Q: The target is a putative quinol monooxygenase from Pseudomonadota.

Target sequence: MIKMTLSALALGLAGVGVTTIPAAAQTPAPTYRQLDAGEHALVVRFTVLPEQRENFLRVMKARIADSRTHPAVVDFRILATADPLVFQGFESFTSRAAFQEFARTPQSHAFLTEMKSILARYLEVSFLTPLP

Starting binder: MDKFERTYTKIQKKFKNNPEKYKKEYDKLDDGLSDEEKKEKVLELIIKETGSKPSKDDLEFYLEFFPYMLDFYAR

The predicted pose of the binder on its target:
Amino acid sequence: MIKMTLSALALGLAGVGVTTIPAAAQTPAPTYRQLDAGEHALVVRFTVLPEQRENFLRVMKARIADSRTHPAVVDFRILATADPLVFQGFESFTSRAAFQEFARTPQSHAFLTEMKSILARYLEVSFLTPLP
Amino acid sequence: MDKFERTYTKIQKKFKNNPEKYKKEYDKLDDGLSDEEKKEKVLELIIKETGSKPSKDDLEFYLEFFPYMLDFYAR
């Protein structure tokens, strides 16, 4: 039983201002989930030519932004390593078919074409299976 | 791992370890062959190298992406 003896209706926007927290101050806790059994996951190692490191970062920033627009993509995380020329990607997709569909887009082909002059070697892909 | 992933992984390793051999073999596929003949030769290559026959959809994926792997080693 809350005792609302005040005429709080007089200023609806103010409400009981002592209890109102601005939306910007109430950042929700991050959510975390495991991948589902049908989701498709892989890691990719990128080994970059020394003279191309800045180009890699620019091209990869655009690739990450593009991945945000594709409904197949669950995760698309590209991470630096202790070696300044080596980067690790963790990528996951709603299914293997969704991964193949994403990979076959014109944007993915353009990405691979750009990487030919940037990487010291081809993408090193390892497929992963979600834990039960 | 499923068959697509196992086949991809085996081929990736073979191309990485002996790129000049496979680039030479792959370039011959463009020499007077129709698209269907090339597809048949790539299918034969995959079976030879991995022991597995890919599905039709997986073969189409490999046809699109194997050239990227090999072009890196030809630069």

A: None of these binders has been made or tested, so every structure and outcome is a prediction.

Q: In the starting binder, Tyr8 rests against target Val125 and Phe127, and Met69 against target Tyr122. Would you expect Tyr8 to His plus Met69 to Arg to help it engage the target?

A: No, the pair is predicted to hinder engagement, so the start remains our reference. His8 keeps only Phe127, and Arg69 finds no steady partner. Both put more polar groups on hydrophobic surface, so either could be responsible.

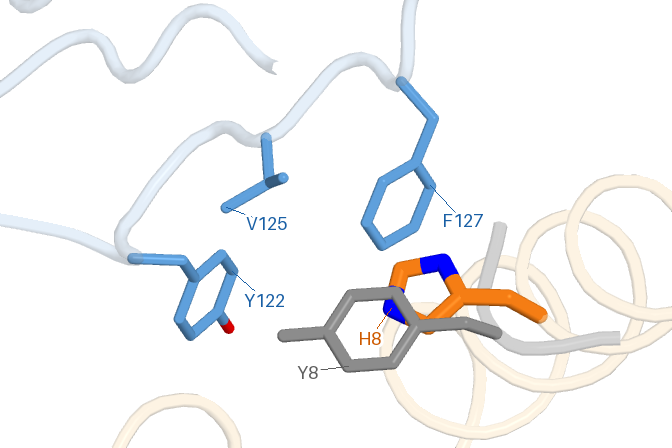
Binder Tyr8 to His, with the old side chain gray, the new one orange, and target Tyr122, Val125 and Phe127 blue. Here and below, any dashes link polar atoms that lie close in one sampled model; some don't hold up in repeat predictions, and the text doesn't count them.

Q: Phe65, in binder helix 4, sits among target Ala103, Arg104, His109 and Leu112. Is complex formation favoured or disfavoured by Phe65 to Tyr?

A: Favoured, in the prediction, and this design becomes the reference. Tyr65 keeps the aromatic ring and adds a hydroxyl, yet touches only Leu112, so the contacts don't explain the gain.

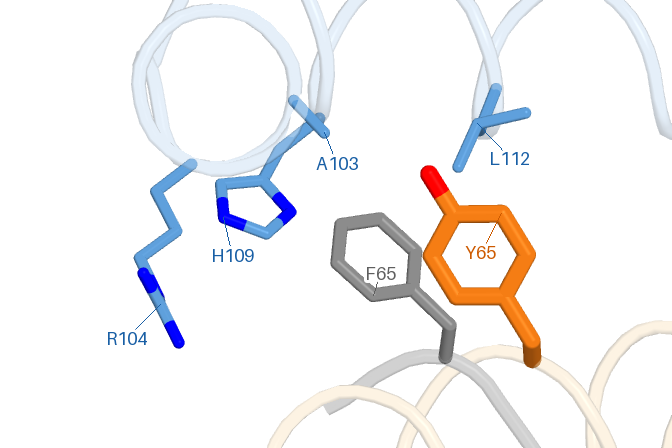
Binder Phe65 to Tyr beside target Ala103, Arg104, His109 and Leu112.

Q: On that helix, Asp58 forms a salt bridge with target Arg96, and Glu64 hydrogen-bonds to target His109. Do Asp58 to Gln and Glu64 to Lys disrupt association?

A: Yes, predicted association is severely disrupted, and both are dropped. The binder can't be placed reliably, leaving no new contacts to interpret. Removing two negative charges and adding a positive one probably suits this arginine-bearing surface poorly.

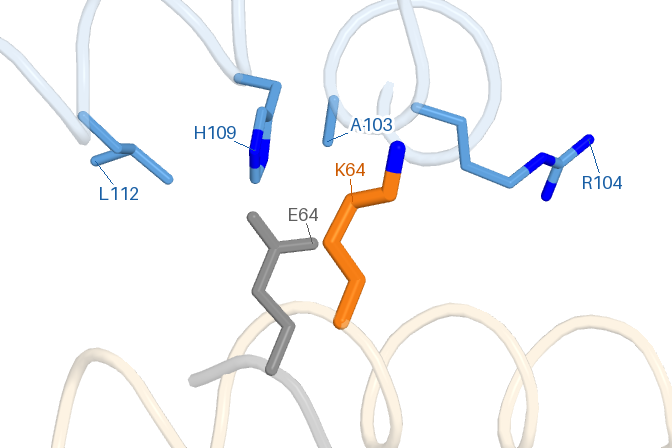
Binder Glu64 to Lys with target Ala103, Arg104, His109 and Leu112.

Q: Lys39, in binder helix 3, has no lasting contact with the target. Should Lys39 to Asp help engagement?

A: No, it is expected to hinder it, so Lys39 stays. Asp39 has no partner either. Elsewhere, binder Tyr8 gains a hydrogen bond to target Tyr122, while binder Phe61 leaves target Arg104. Aspartate may destabilize the helix, but the contacts offer no clear cause.

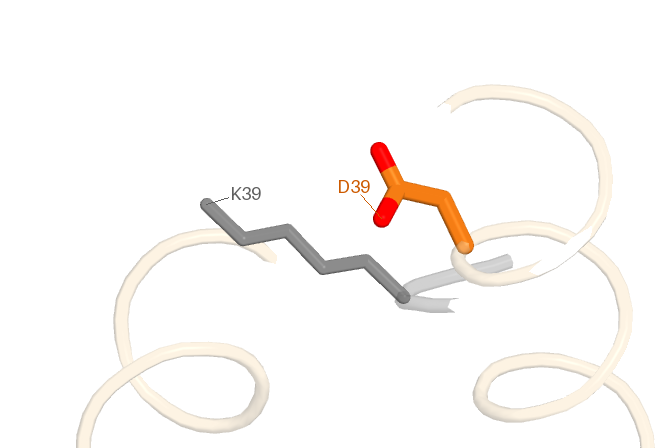
Binder Lys39 to Asp, with the old binder laid onto the new pose and no target residue near enough to draw.

Q: Binder Asp2 pairs with target Arg96, while Glu5 hydrogen-bonds to target His40 and lies against Phe127. Do Asp2 to Glu and Glu5 to Tyr favour the complex?

A: They are predicted to disfavour it, and the reference stands. Those contacts vanish, Tyr5 meets target Ser126 instead, and binder Phe61 loses target Ala103 and Arg104. The missing polar interactions may matter, though neither mutation is isolated.

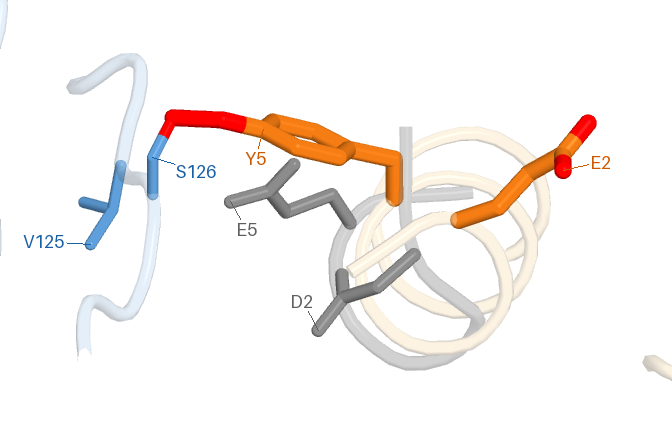
Binder Glu5 to Tyr and Asp2 to Glu with target Val125 and Ser126, the old binder overlaid on the new pose.

Q: Binder Tyr68 leans on target Leu112 and Lys116. Does Tyr68 to Ser, with Asp2 to Tyr at the Arg96 salt bridge, disrupt association?

A: No, modelled association is about the same, and neither is kept. Tyr2 touches Arg96 without the charge pairing, and Ser68 hydrogen-bonds to target Tyr122. New hydrogen bonds, including one from binder Gln12 to the backbone of target Leu123, may offset losses such as binder Glu5's bond to target His40.

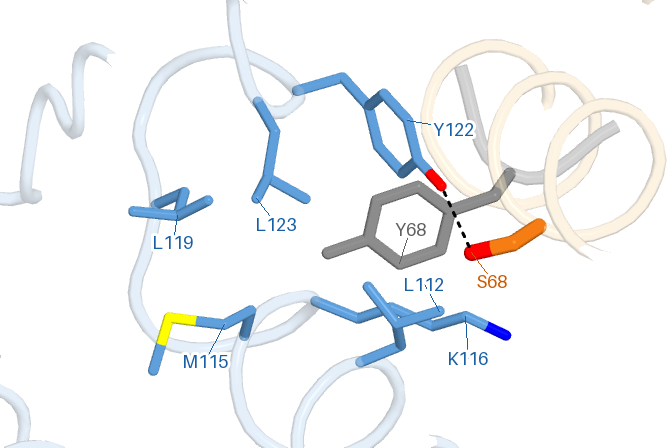
Binder Tyr68 to Ser with target Leu112, Met115, Lys116, Leu119, Tyr122 and Leu123.

Q: Would Asp2 to Lys, opposite target Arg96, and Tyr8 to Trp, against target Val125 and Phe127, help engagement?

A: No, predicted engagement is far poorer, so the reference holds. Lys2 has no steady partner, and Trp8 retains only Phe127. Lysine may be repelled by Arg96, and the larger ring may fit badly along the target's strand.

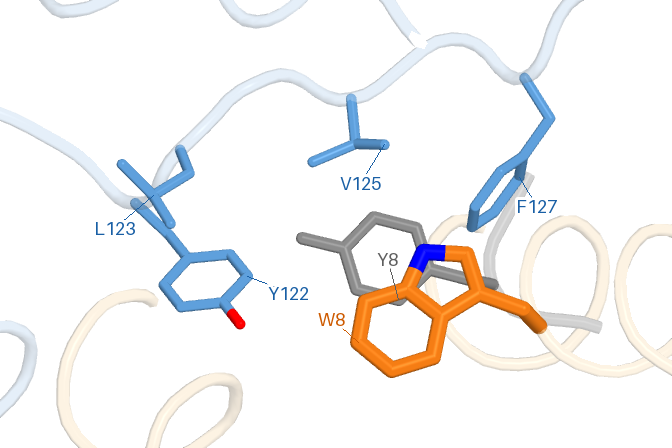
Binder Tyr8 to Trp with target Tyr122, Leu123, Val125 and Phe127.

Q: Thr50, in binder helix 3, makes no sustained target contact, and Tyr65 touches target Leu112. Is the complex favoured by Thr50 to Ile with Tyr65 to Phe?

A: Yes, it is predicted to be favoured, making this the reference. Phe65 regains target Ala103, Arg104 and His109, and binder Gln12 and Tyr68 add packing against target Val125 and Tyr122, respectively. Only Ile50 now differs from the start, so it accounts for the gain over that design. Having no steady target contact, it perhaps stabilizes the binder's fold.

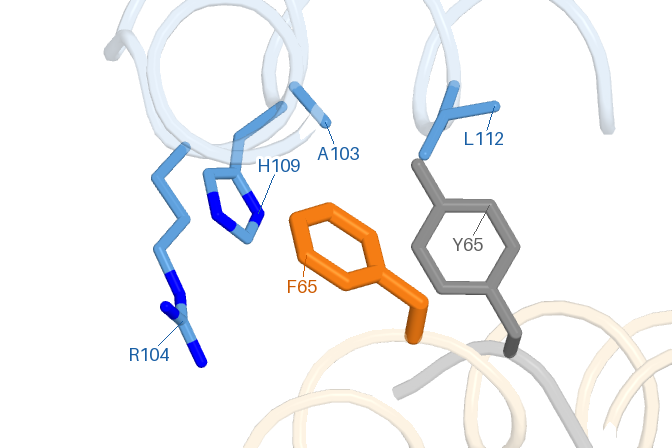
Binder Tyr65 to Phe among target Ala103, Arg104, His109 and Leu112.

Q: Asp27, in binder helix 2, has no regular partner on the target. Does Asp27 to Glu disrupt association?

A: No, computed association is essentially unaffected, and Asp27 stays. Glutamate keeps the charge and also lacks a partner, which probably explains why.

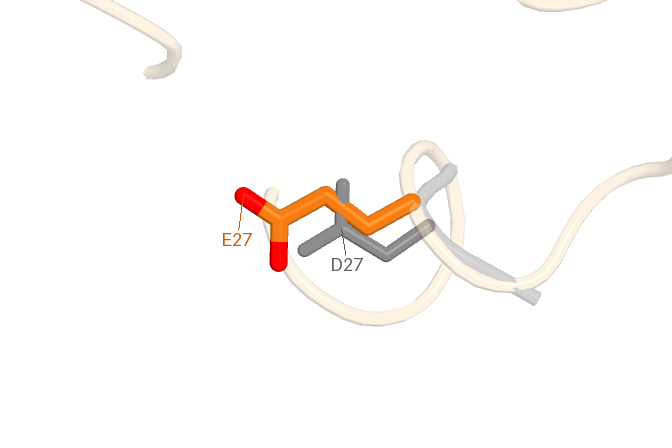
Binder Asp27 to Glu, with no target residue close enough to show.

Q: Binder Tyr68 now hydrogen-bonds to target His109 and touches Leu112 and Tyr122, while Tyr8 covers target Val125 and Phe127. Would Tyr8 to Phe and Tyr68 to Trp help engagement?

A: No, they are expected to hinder it greatly, and both are discarded. Phe8 preserves its packing, but Trp68 lies on target Leu112 and Lys116 without the hydrogen bond. Binder Phe65 also loses target Ala103, Arg104 and His109, suggesting that the bulky tryptophan displaces its neighbour, although Phe8 could contribute.

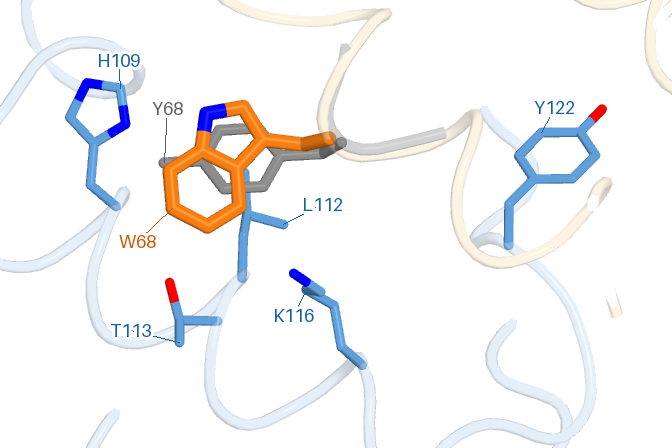
Binder Tyr68 to Trp with target His109, Leu112, Thr113, Lys116 and Tyr122.

Q: Is complex formation favoured or disfavoured by Asp2 to Gly alone, at the salt bridge with target Arg96?

A: Neither, by prediction, and the reference is unchanged. The bridge goes, while binder Phe4 gains target Phe127 and binder Arg75 bonds to the backbone of target Leu119. This loop's charge pair therefore looks dispensable, and its loss alone is unlikely to explain the earlier setbacks.

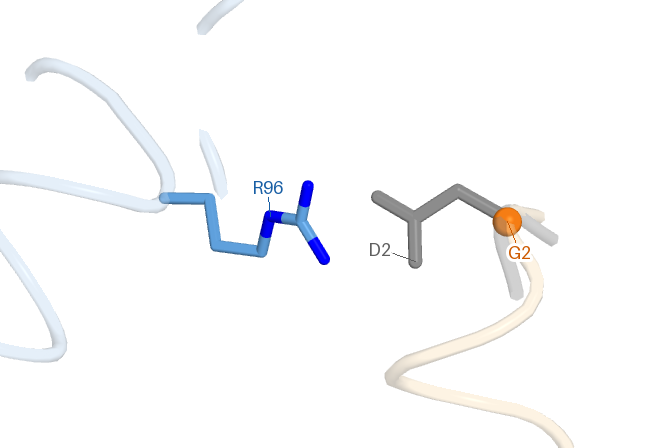
Binder Asp2 to Gly beside target Arg96.

Q: Binder Asp57 only grazes target Arg104. Does Asp57 to Ala, with Tyr8 to His over target Val125 and Phe127, disrupt association?

A: No, predicted association is much the same, and neither is adopted. Ala57 has no stable contact, and His8 again keeps only Phe127. That points toward Met69 to Arg as the trouble in the first design, though the backgrounds differ.

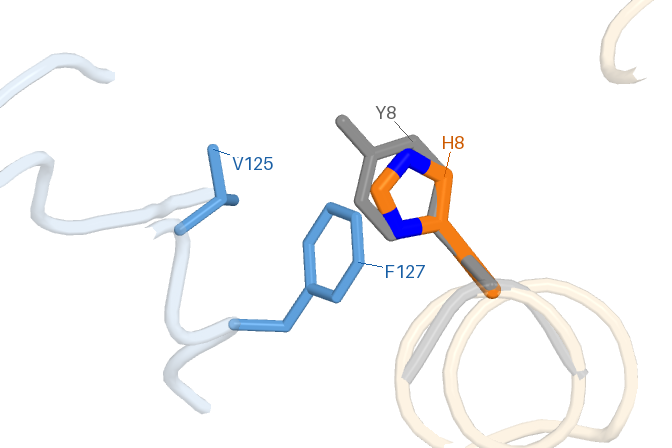
Binder Tyr8 to His with target Val125 and Phe127.

Q: Phe72, in the binder's C-terminal loop, nestles among target Lys116, Leu119, Ala120, Arg121 and Tyr122. Would Phe72 to Pro help engagement?

A: No, modelled engagement falls sharply, so Phe72 stays. Proline holds none of those contacts, and binder Tyr68 shifts its packing from target His109 and Tyr122 to Lys116. The phenyl ring probably anchors this end, whereas proline lacks its reach and constrains the backbone.

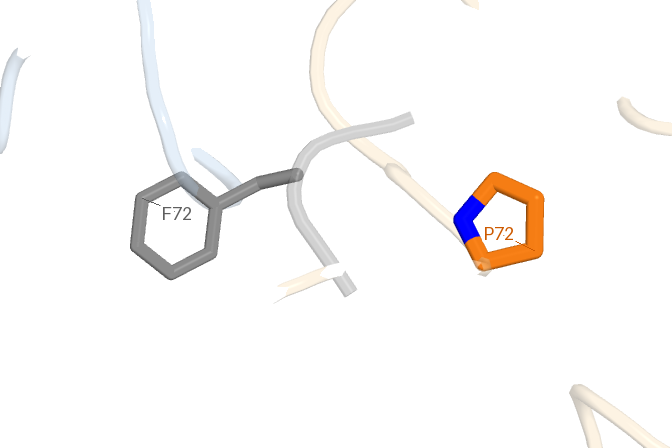
Binder Phe72 to Pro, with the old binder superimposed on the new pose and no target residue within drawing range.

Q: Binder Glu5 meets target His40 and Phe127, and Phe65 meets target Ala103, Arg104, His109 and Leu112. Do Glu5 to Lys and Phe65 to Tyr favour the complex?

A: They strongly disfavour it in the prediction, and neither is retained. Lys5 trades the His40 hydrogen bond for bonds to target Thr129 and the Leu128 backbone. Tyr65 bonds to Ala103's backbone but loses Arg104 and His109, and binder Asp2 loses its salt bridge. Since Tyr65 helped earlier, the charge reversal is the likelier cause, though tyrosine may behave differently alongside Ile50.

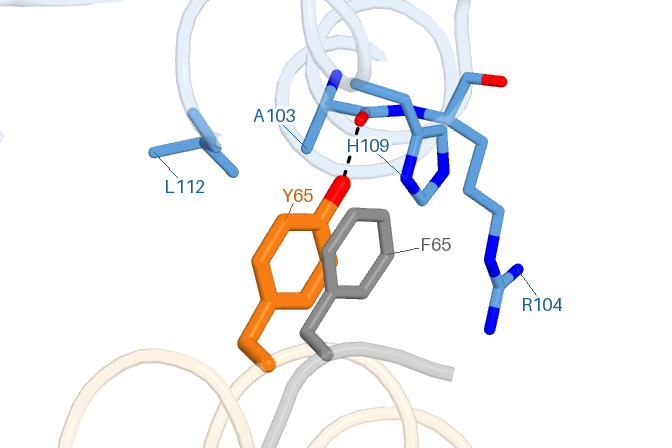
Binder Phe65 to Tyr with target Ala103, Arg104, His109 and Leu112.

Q: Neither Arg6 in binder helix 1 nor Leu63 in helix 4 consistently touches the target. Do Arg6 to Lys and Leu63 to Phe disrupt association?

A: No, association is predicted to improve, and this becomes the reference. Neither new residue gains a steady target partner, and binder Tyr73 leaves target Tyr122, so the contacts don't account for it. Better packing within the binder is possible, but the credit can't be divided.

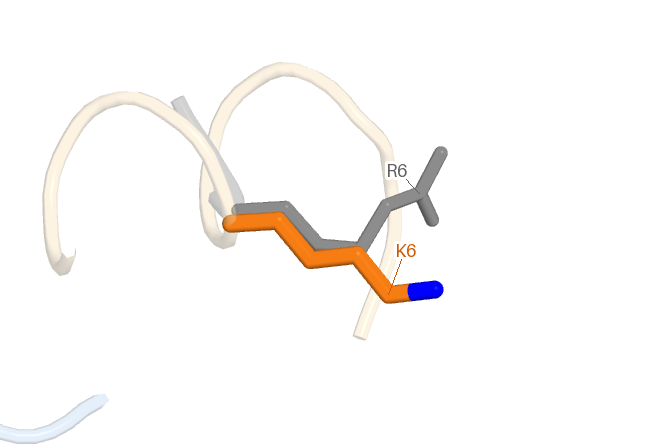
Binder Arg6 to Lys, with no target residue near enough to appear.

Q: Binder Met69 touches target Tyr122, and Phe72 touches target Lys116, Leu119, Arg121 and Tyr122. Would Met69 to His and Phe72 to Met help engagement?

A: No, they are predicted to hinder it badly, and the reference stays. His69 reaches target Tyr122 and Leu123, but Met72 keeps only Leu119 and Tyr122, and binder Tyr68 loses Tyr122. This fits a need for the ring at position 72, although the more polar His69 may share the blame.

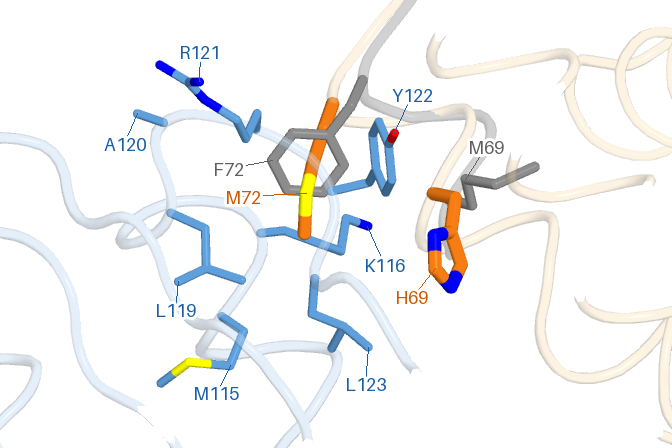
Binder Phe72 to Met and Met69 to His with target residues including Lys116, Leu119, Arg121, Tyr122 and Leu123.

Q: Which design is best overall?

A: The one carrying Arg6 to Lys, Thr50 to Ile and Leu63 to Phe. It is predicted to be far better than the start, with a confidently modelled interface.

Its sequence is: MDKFEKTYTKIQKKFKNNPEKYKKEYDKLDDGLSDEEKKEKVLELIIKEIGSKPSKDDLEFYFEFFPYMLDFYAR

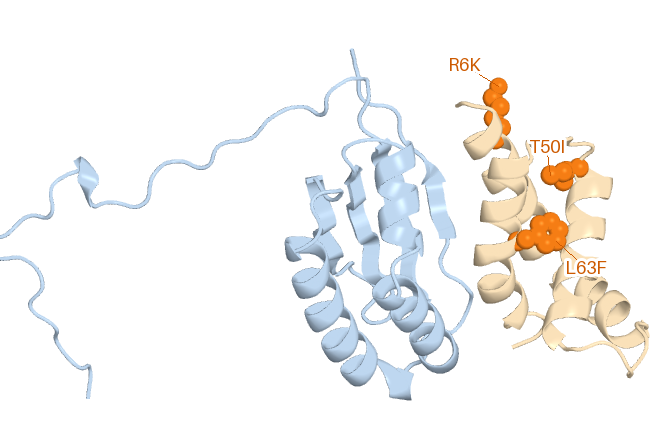
The final complex, with the target pale blue, the binder pale orange, and the changed side chains Lys6, Ile50 and Phe63 as orange spheres.

Q: What does this target want from a binder?

A: The predictions favour an aromatic face bordered by polar partners. Binder Phe4 and Phe61 cover the region around target Phe99, and binder Tyr8 lies on target Val125 and Phe127. Binder Phe65 and Tyr68 meet target His109 and Leu112, while binder Met69 and Phe72 gather around target Tyr122. Phenylalanine looks especially valuable at 72, whereas 65 can take tyrosine in at least one background.

Around that face, binder Glu5, Glu64 and Asp71 offer acidic groups to target His40, Arg104 and Lys116, respectively. Binder Gln12 bonds to the backbone of target Val125, and binder Lys16 pairs with target Glu124, though none of these five was varied alone.

The predictions argue against proline at binder position 72 and aspartate at 39. From paired mutations, they also caution against positive charge at 2, 5, 64 or 69 and tryptophan at 8 or 68. They favour preserving the contact face while exploring the positions away from it, where all three retained mutations lie.